# Mutating an antibody Fv against a mite MSS4 homolog

A tyrosine on a helix is the most distinctive residue of this binding site on the guanine nucleotide exchange factor MSS4 homolog from spider mites (Tetranychidae). Nearby lie strands bearing hydrophobic side chains and lysines, and loops rich in glutamate. Every structure and change in binding described here was computed, and none was measured.

Target sequence: MEQAAQSDVVQFNESKIICKKCSCLILRPKQAKFIEKKIELPVVATRKDEDCVKEVLNNHLLVESIYTYENMGFSNTVEGVKYLVCAECEYGPVGCMNNNEKTSFLSLDRVIQEKE

Starting Fv: VH: DVQLQESGPSLVKPSQTLSLTCSVTGDSIRGKYWSWIRKFPGNRLEYMGYVLSENLYSYNPSLKSRISITRDTSKNQYYLDLNSVTTEDTATYYCANQPFAYWGQGTLVTVSA VL: DIVLTQSPATLSVTPGNSVSLSCRASQSVLRFLHWYQQKSHESPRLLIKFATESMSGIPSRFSGSGSGTDFTLSINSVETEDFGMYFCQQDDPEDWTFGGGTKLEIK

The two are predicted to dock like this:
């Protein structure tokens, strides 16, 4: 699926974004723009020994204000970065925020884009 | 539209717990940041903290050993508990949403023997 | 630990004149700085969000400028209803803070 890769026009999410675990609303339609950027996030751990493993994700939604989210919490700052988690069920990390820029990236692989 | 209203005692004795309620109408409190702010005599404002959910909240470090902010989504209310109060906790207490576009009318709480 | 320093602490002005209120942050808050007005016996009122964006219903004589560490609230042609306290506030999730305020009073 191509996401703004070839366009001069910035593309926004057409559908709402929901939590993979509990399906609560995270973003309403048209609230964030697609962006391709290499970002390293911890894997979503199912056991304690997985908490140290990170992976690189490339496709995100750029969100310019924390107040744009529904049901989004964030961690204390770790090495200049806050991690995002679902406020309802704490599933995550689903993204990160760079404190120096106050913008955040919601990783498409960590959420569901709910069409219709 | 959105309205916030503080309720609770206007007089609290030293060493007791100050408990306030904020009732929110016109919108659901789910999924949003809800805060308490107080204004001291002399017009200084102090941010006290917010609640987002049962496990997602943040408190002003100067208060974090004494403060609890909680919510009840079924009543559309959120609460302040401030333990072990002293006369220095005398202030007008406001509830507000973030980014503080809506505020309650404020309630003066006096801490006095 | 972001400290917001407002100056002056008190500003006396004759209605009709224009004024500027200063807010300085101890480290950059980018544009995440907001301005509030509080009149006697009223709740604070959000005037300007994100340094420059006026809230709906705020008179056009109020404007905000600045970014990073230095911010200004300007009031062109002050009216008698404008007297009161003015606060700046920054919104870092770990460290939301208010400035100490500027009292705008009649000269």
């Amino acid at each position: 699926m191509e996401q703004a890769a070839q366009s001069d026009v910035v593309q926004f999410n057409e559908s709402k974004i929901i939590c993979k675990k509990c399906s609560c609303l995270i973003l309403r339609p048209k609230q964030a723009k697609f962006i391709e950027k290499k970002i390293e996030l911890p894997v979503v751990a199912t056991r304690k020994d997985e908490d140290c493993v990170k992976e690189v994700l490339n496709n995100h939604l750029l969100v310019e204000s924390i107040y744009t989210y529904e049901n989004m919490g964030f961690s204390n700052t770790v090495e200049g970065v806050k991690y995002l988690v679902c406020a309802e069920c704490e599933y995550g990390p689903v993204g990160c925020m760079n404190n120096n820029e106050k913008t955040s990236f919601l990783s498409l692989d960590r959420v569901i884009q709910e069409k219709e | 539209d959105v309205q916030l209203q503080e309720s609770g005692p206007s007089l609290v004795k030293p060493s007791q717990t100050l408990s306030l309620t904020c009732s929110v109408t016109g919108d659901s409190i789910r999924g949003k940041y809800w805060s308490w702010i107080r204004k001291f005599p002399g017009n200084r404002l102090e941010y006290m903290g917010y609640v987002l959910s049962e496990n997602l909240y943040s408190y002003n470090p100067s208060l974090k050993s004494r403060i609890s902010i909680t919510r009840d989504t079924s009543k559309n209310q959120y609460y302040l508990d401030l333990n072990s109060v002293t006369t220095e906790d005398t202030a007008t207490y406001y509830c507000a949403n973030q980014p503080f576009a809506y505020w309650g009318q404020g309630t003066l709480v006096t801490v006095s023997a | 630990d972001i400290v917001l320093t407002q100056s002056p602490a008190t500003l006396s002005v004759t209605p009709g004149n224009s004024v500027s209120l200063s807010c300085r942050a101890s480290q950059s808050v980018l544009r995440f700085l907001h301005w509030y007005q509080q009149k006697s016996h009223e709740s604070p009122r959000l005037l300007i969000k994100f340094a420059t964006e006026s809230m709906s219903g705020i008179p056009s004589r109020f404007s905000g400028s600045g970014s990073g560490t230095d911010f200004t609230l300007s009031i062109n042609s002050v009216e008698t209803e404008d007297f009161g306290m003015y606060f700046c506030q920054q919104d870092d999730p770990e460290d939301w803070t208010f400035g100490g305020g500027t009292k705008l009073e009649i000269k």

Binder residues carry the prefix HC (heavy chain) or LC (light chain), and unprefixed residues belong to the target. Numbering is sequential along each chain and follows no antibody scheme.

In the starting model, the tyrosine, Y67, met HC Q98, HC P99 and LC D91. CDR-H1 reached from E70 to F74, CDR-H2 covered V85, A87 and E90, and CDR-L1 lay against E101 and K102. Each variant was compared with its parent, the best design up to that point.

## LC L30H, D91F and E94Q

LC L30H, D91F and E94Q versus the parent gave a large predicted advantage to the parent. LC L30 had rested against E101. In CDR-L3, LC D91 had hydrogen-bonded to Y67, while LC E94 had bonded to T77 and formed a salt bridge with K82. The variant could not be placed reliably, so its contacts were unknown. Losing both carboxylates was a plausible cause, but no mutation was isolated.

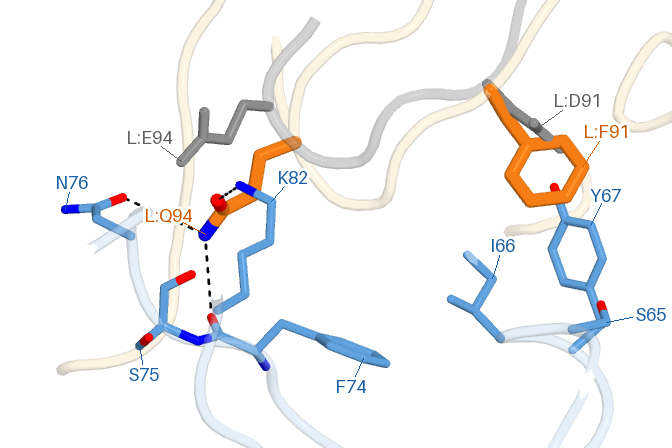
LC E94Q and D91F near target Y67, F74, N76 and K82, with old side chains in gray, new ones in orange and target residues in blue. Here and below, any dashes link polar atoms that lie close in one sampled model; the text goes by what most predictions agree on, which may be fewer bonds.

## HC Q98M

With HC Q98M, the binder was predicted to hold the target less firmly. Methionine lay against Y67 from CDR-H3 as glutamine had, and LC W96 also settled against that ring. Exchanging the polar amide for a greasier side chain thus preserved the packing, and the contacts did not explain the decline.

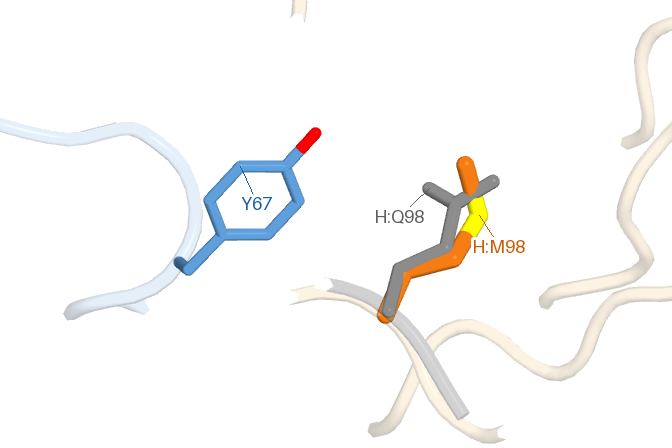
HC Q98M beside target Y67.

## LC D91S

The predicted affinity conferred by LC D91S trailed far behind that of the parent. Aspartate had both touched Y67 and hydrogen-bonded to it, whereas the serine variant yielded no trustworthy arrangement. Serine is shorter and uncharged, and phenylalanine, tried earlier, cannot make the bond. Both results suggested that a carboxylate suited the tyrosine hydroxyl here.

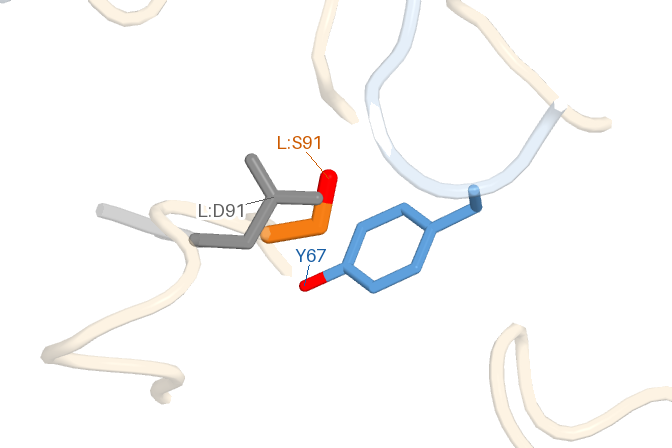
LC D91S beside target Y67.

## HC Y33F and LC W96T

HC Y33F with LC W96T appeared to improve predicted binding, and the variant became the parent. In CDR-H1, phenylalanine gave up the tyrosine's hydrogen bond to the M72 backbone, kept F74 and added I66, a fitting pair of hydrophobic partners. LC W96 had only grazed I66 and Y67, and threonine made no lasting contact.

Elsewhere, HC Q98 gained a hydrogen bond to Y67, and salt bridges joined LC R31 to E64 and LC D92 to K82. LC E94 lost its bridge to K82 and its bond to the T77 side chain. The benefit could not be divided between the two mutations.

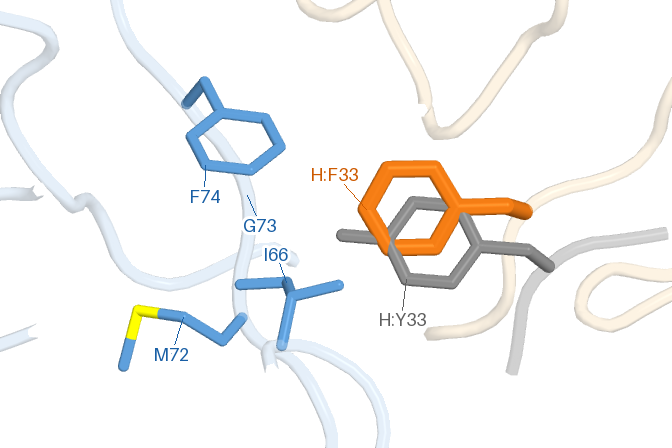
HC Y33F among target I66, M72, G73 and F74.

## HC G31V

Between HC G31V and the parent, the computed advantage went heavily to the parent. This CDR-H1 glycine had only brushed N71 and A87, and no dependable complex emerged with valine. A branched side chain may have crowded the target or excluded a backbone conformation open to glycine.

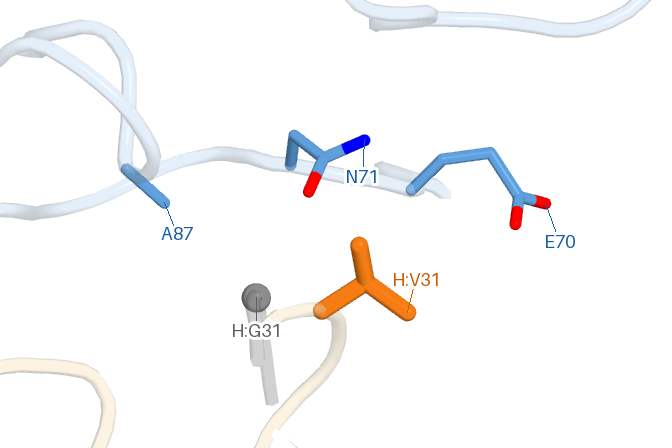
HC G31V near target E70, N71 and A87.

## HC G31L

With HC G31L, the modelled binder held the target far less firmly. Its placement was again too uncertain to show what replaced the light contacts with N71 and A87. Leucine branches farther from the backbone than valine, so the shared result pointed to bulk or the loss of glycine's flexibility more than to one particular shape.

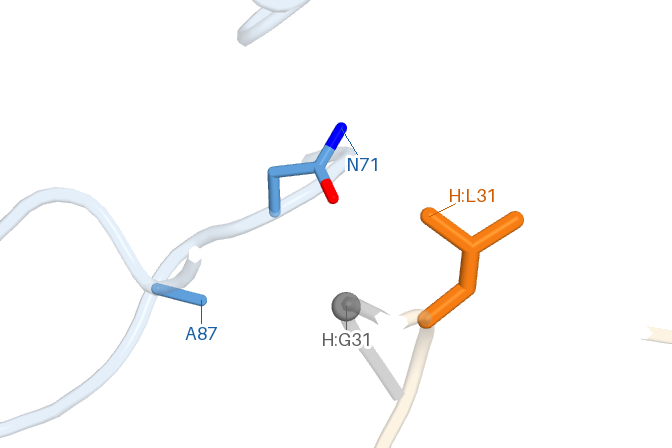
HC G31L near target N71 and A87, with the variant laid onto the parent's pose.

## HC P99S

The affinity expected from HC P99S fell short of the parent's. Serine still lay against Y67, but the neighboring HC Q98 lost its hydrogen bond to that residue. New contacts of LC L30 with K102, LC P93 with K82 and LC E94 with N76 did not compensate. Proline's rigid ring may have held CDR-H3 in a shape that fitted the tyrosine.

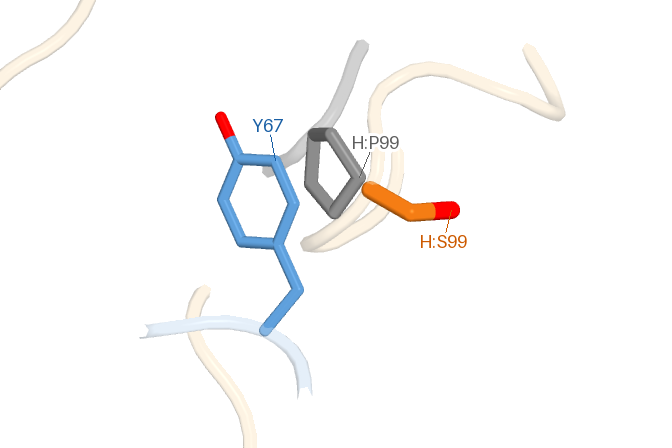
HC P99S beside target Y67.

## HC L56F

HC L56F appeared to strengthen binding in the model and was carried forward. In CDR-H2, phenylalanine retained leucine's contacts with V85, A87 and E90 and extended to G73. Glycine leaves a strand's surface open, and the flat ring probably covered this patch more fully. HC S53 also gained a hydrogen bond to the A87 backbone. The gain came even though LC D92 and LC E94 lost their contacts with K82.

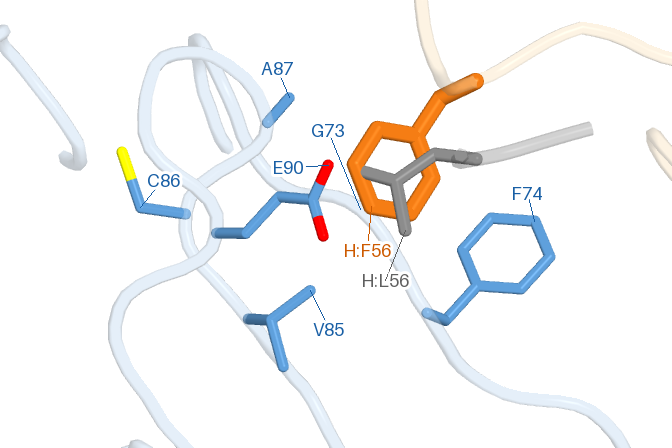
HC L56F among target G73, F74, V85, A87 and E90.

## HC L52I and P99F

Setting HC L52I and P99F against the parent left the parent far ahead in predicted binding. In CDR-H2, leucine had sat against A87, whereas isoleucine only skimmed A87 and M72. HC F99 touched S65 as well as Y67, but LC D91 lost its hydrogen bond to Y67, LC P93 left the ring, and the HC Q98 bond moved to the tyrosine's backbone. HC K32 also approached the like-charged R28. Either mutation could have been responsible.

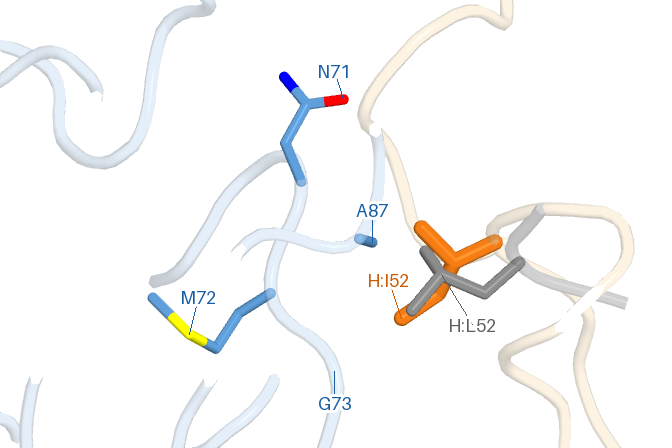
HC L52I near target N71, M72, G73 and A87.

## LC F32I and D92L

With LC F32I and D92L, the binder was expected to grip the target less firmly. Both positions had engaged K102. Isoleucine in CDR-L1 still lay against the lysine, but leucine in CDR-L3 lost the aspartate's salt bridge and found no stable partner. LC P93 also replaced HC F33 against I66. The lost charge pair was a plausible cause, although the smaller side chain at LC 32 may have contributed.

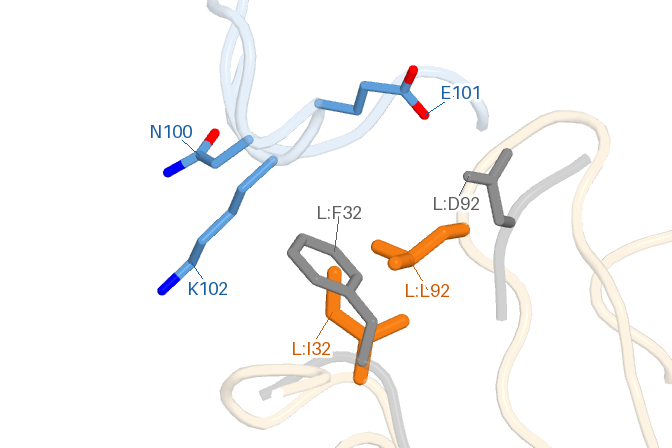
LC F32I and D92L near target N100, E101 and K102.

## HC F56Y with LC D92P and P93Q

The computed affinity conferred by HC F56Y, LC D92P and LC P93Q was far below the parent's. Tyrosine kept G73, V85 and A87 but lost E90. LC P92 barely reached K102, which the aspartate had bridged. LC Q93 touched I66 and F74, where proline had touched Y67, and HC F33 lost I66. Moving a proline along CDR-L3 may have reshaped the loop, but the added hydroxyl at HC 56 could not be judged separately.

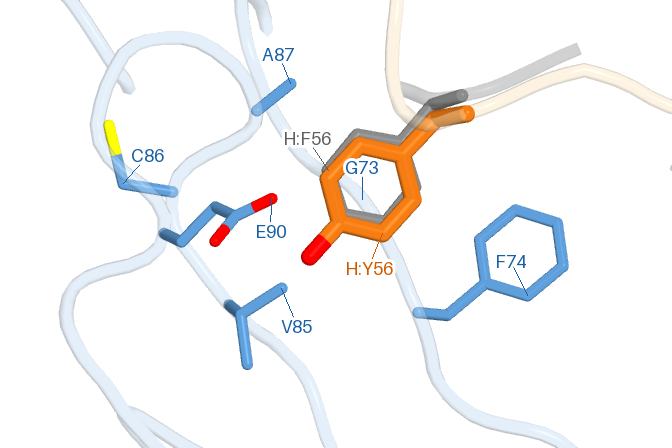
HC F56Y among target G73, F74, V85, A87 and E90.

## HC Q98M revisited

HC Q98M, now in a background containing HC Y33F, HC L56F and LC W96T, appeared to have little effect on predicted binding, and the parent was retained. Methionine stayed against Y67 but lacked glutamine's hydrogen bond. That bond was apparently dispensable or offset by hydrophobic contact. Since the same mutation had been unfavorable earlier, its effect seemed to depend on the surrounding residues.

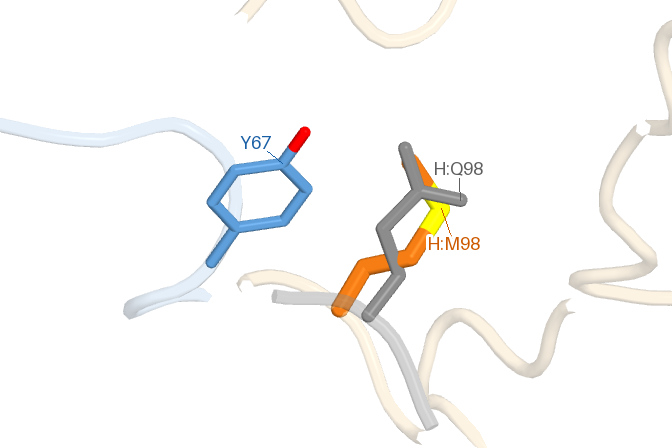
HC Q98M next to target Y67.

## HC P99A

HC P99A versus the parent was predicted to favor the parent. Alanine scarcely reached Y67, against which proline had rested. As in the variant containing HC P99F, LC D91 lost its hydrogen bond, LC P93 left the ring, and HC Q98 switched to the tyrosine's backbone. Together with the serine result, this suggested that proline helped organize its neighbors around Y67.

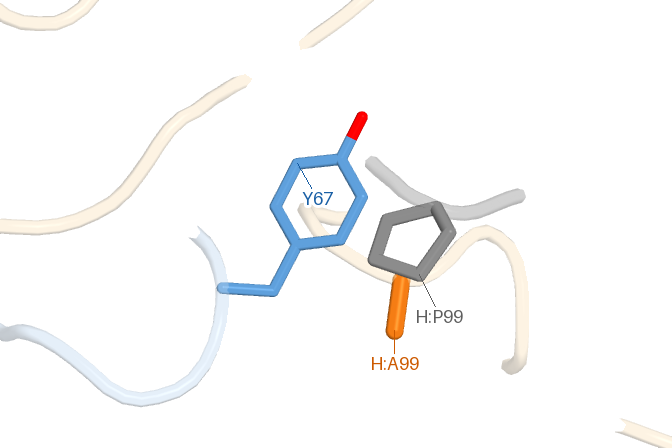
HC P99A beside target Y67.

## LC F50I and P93R

With LC F50I and P93R, the binder held the target less firmly in the model. The CDR-L2 phenylalanine had only brushed S65, and isoleucine made no persistent contact. Arginine abandoned proline's contact with Y67 and lay against K102, bringing positive charges together. LC D91 gained a backbone hydrogen bond to K102, while LC L30 lost E101. Repulsion was a reasonable explanation, though arginine was not tested alone.

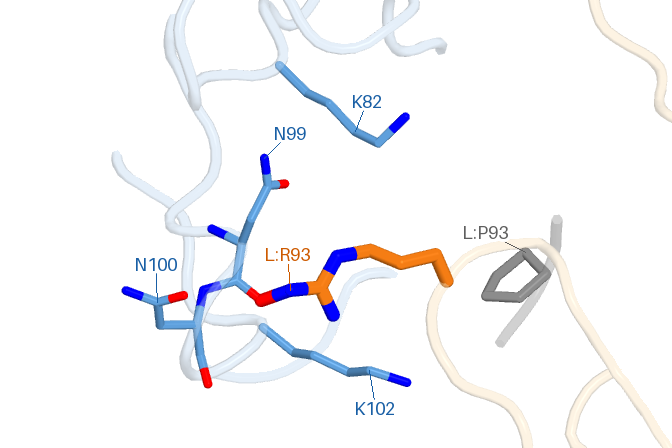
LC P93R near target K82, N99, N100 and K102, with the old binder laid onto the new pose.

## HC E54D with LC L30N and F50S

The predicted affinity conferred by HC E54D, LC L30N and LC F50S exceeded that of the parent, which this variant replaced. LC L30 had merely rested against E101, whereas asparagine hydrogen-bonded to E101 and the N100 backbone, and LC F32 gained contact with E101. Neither acidic residue at HC 54 engaged the target steadily, and LC S50 gave up the faint contact with S65. HC N55 lost its bond to E90, and HC F56 its contact there. An amide suited to a polar loop offered the clearest explanation, but the mutations were only assessed together.

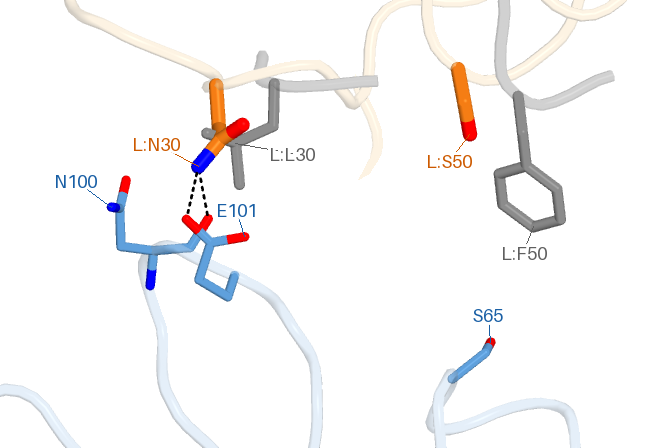
LC L30N and F50S with target S65, N100 and E101.

## HC L52Q

HC L52Q appeared to impair modelled binding severely. Glutamine exchanged leucine's contact with A87 for a hydrogen bond to the M72 backbone. HC S53 stopped resting against A87, HC F33 lost I66, and LC P93 lost F74, although HC N55 and HC F56 recovered E90. The polar gains evidently did not repay the lost packing. Isoleucine had also loosened the A87 contact, so leucine's shape probably mattered along with its hydrophobicity.

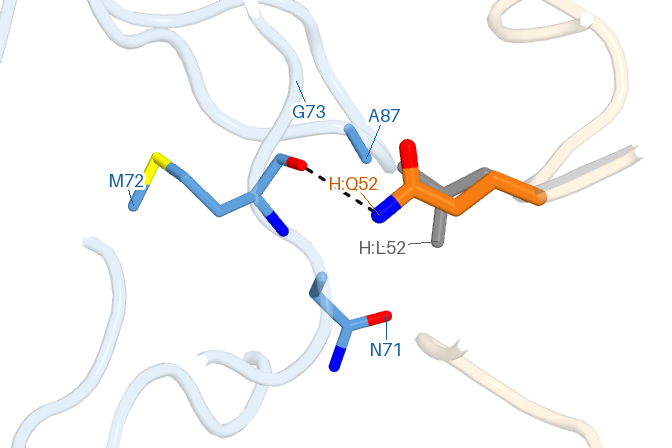
HC L52Q near target N71, M72, G73 and A87.

## HC K32Q and P99I with LC P93I

HC K32Q, HC P99I and LC P93I versus the parent gave the parent a wide predicted lead. In CDR-H1, glutamine hydrogen-bonded to E70, which lysine had lain against. HC I99 kept Y67, and LC I93 added I66 and Y67 to proline's contact with F74. The only bond lost elsewhere, from HC Q98 to Y67, had earlier seemed dispensable, so the contacts explained little. Removing two prolines and a positive charge beside E70 may have outweighed the added packing.

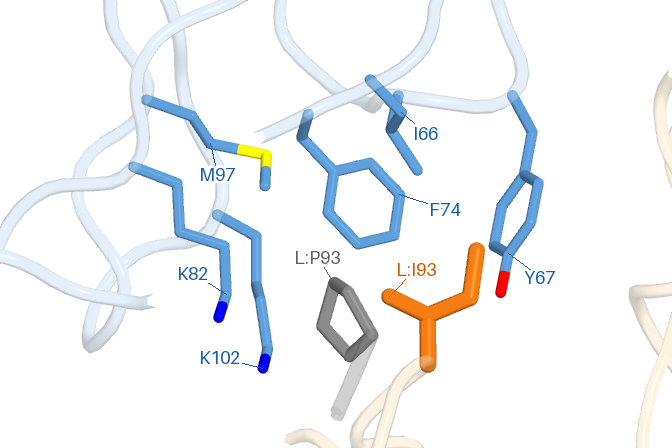
LC P93I among target I66, Y67, F74, K82, M97 and K102.

## HC F33I

With HC F33I, the binder was predicted to hold the target much less firmly. Phenylalanine had spanned I66, Y67 and F74, but isoleucine reached only Y67. HC N55 and HC F56 regained E90 without making up the difference. Hydrophobicity alone therefore seemed insufficient, and the breadth of an aromatic ring was probably needed.

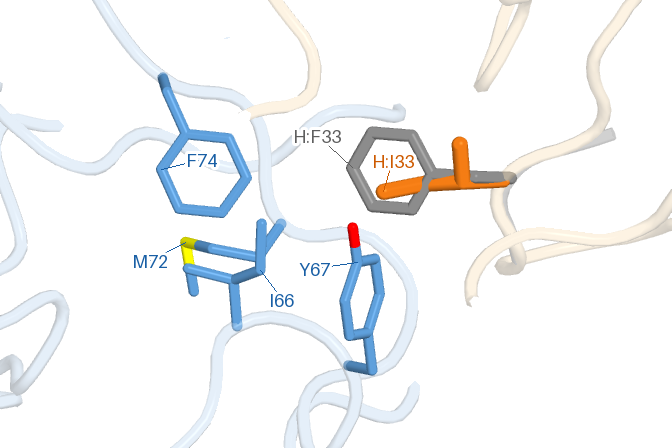
HC F33I near target I66, Y67, M72 and F74.

## The resulting design

The best design carried HC Y33F, E54D and L56F with LC L30N, F50S and W96T. Its predicted binding was far better than that of the starting Fv, and its interface was modelled with confidence.

Final Fv: VH: DVQLQESGPSLVKPSQTLSLTCSVTGDSIRGKFWSWIRKFPGNRLEYMGYVLSDNFYSYNPSLKSRISITRDTSKNQYYLDLNSVTTEDTATYYCANQPFAYWGQGTLVTVSA VL: DIVLTQSPATLSVTPGNSVSLSCRASQSVNRFLHWYQQKSHESPRLLIKSATESMSGIPSRFSGSGSGTDFTLSINSVETEDFGMYFCQQDDPEDTTFGGGTKLEIK

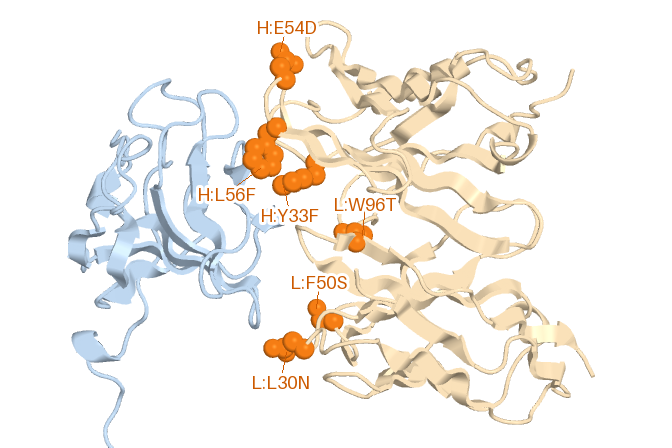
The final complex, with the target in pale blue, the binder in pale orange and side chains that differ from the start as orange spheres.

## What the target asks of a binder

The predictions favored a hydrophobic core built from phenylalanine at HC 33 against I66, Y67 and F74, phenylalanine at HC 56 over G73, F74, V85 and A87, and leucine at HC 52 against A87. Around Y67, they favored aspartate at LC 91 and proline at HC 99, with glutamine at HC 98 at least as good as methionine. Glycine was preferred at HC 31, where the backbone bonded to N71.

At the rim, the favored design matched the target's polar groups. LC N30 bonded to N100 and E101, and salt bridges linked LC R31 to E101, LC D92 to K102, LC E94 to K82 and framework HC R71 to E88. None of these was tested in isolation.

The predictions argued against bulk at HC 31, a smaller aliphatic residue at HC 33, a polar residue at HC 52, and replacing LC D91 or HC P99. More tentatively, they disfavored removing the negative charge beside K102 or placing a positive one there. An added hydrogen bond was not enough when it cost the hydrophobic fit.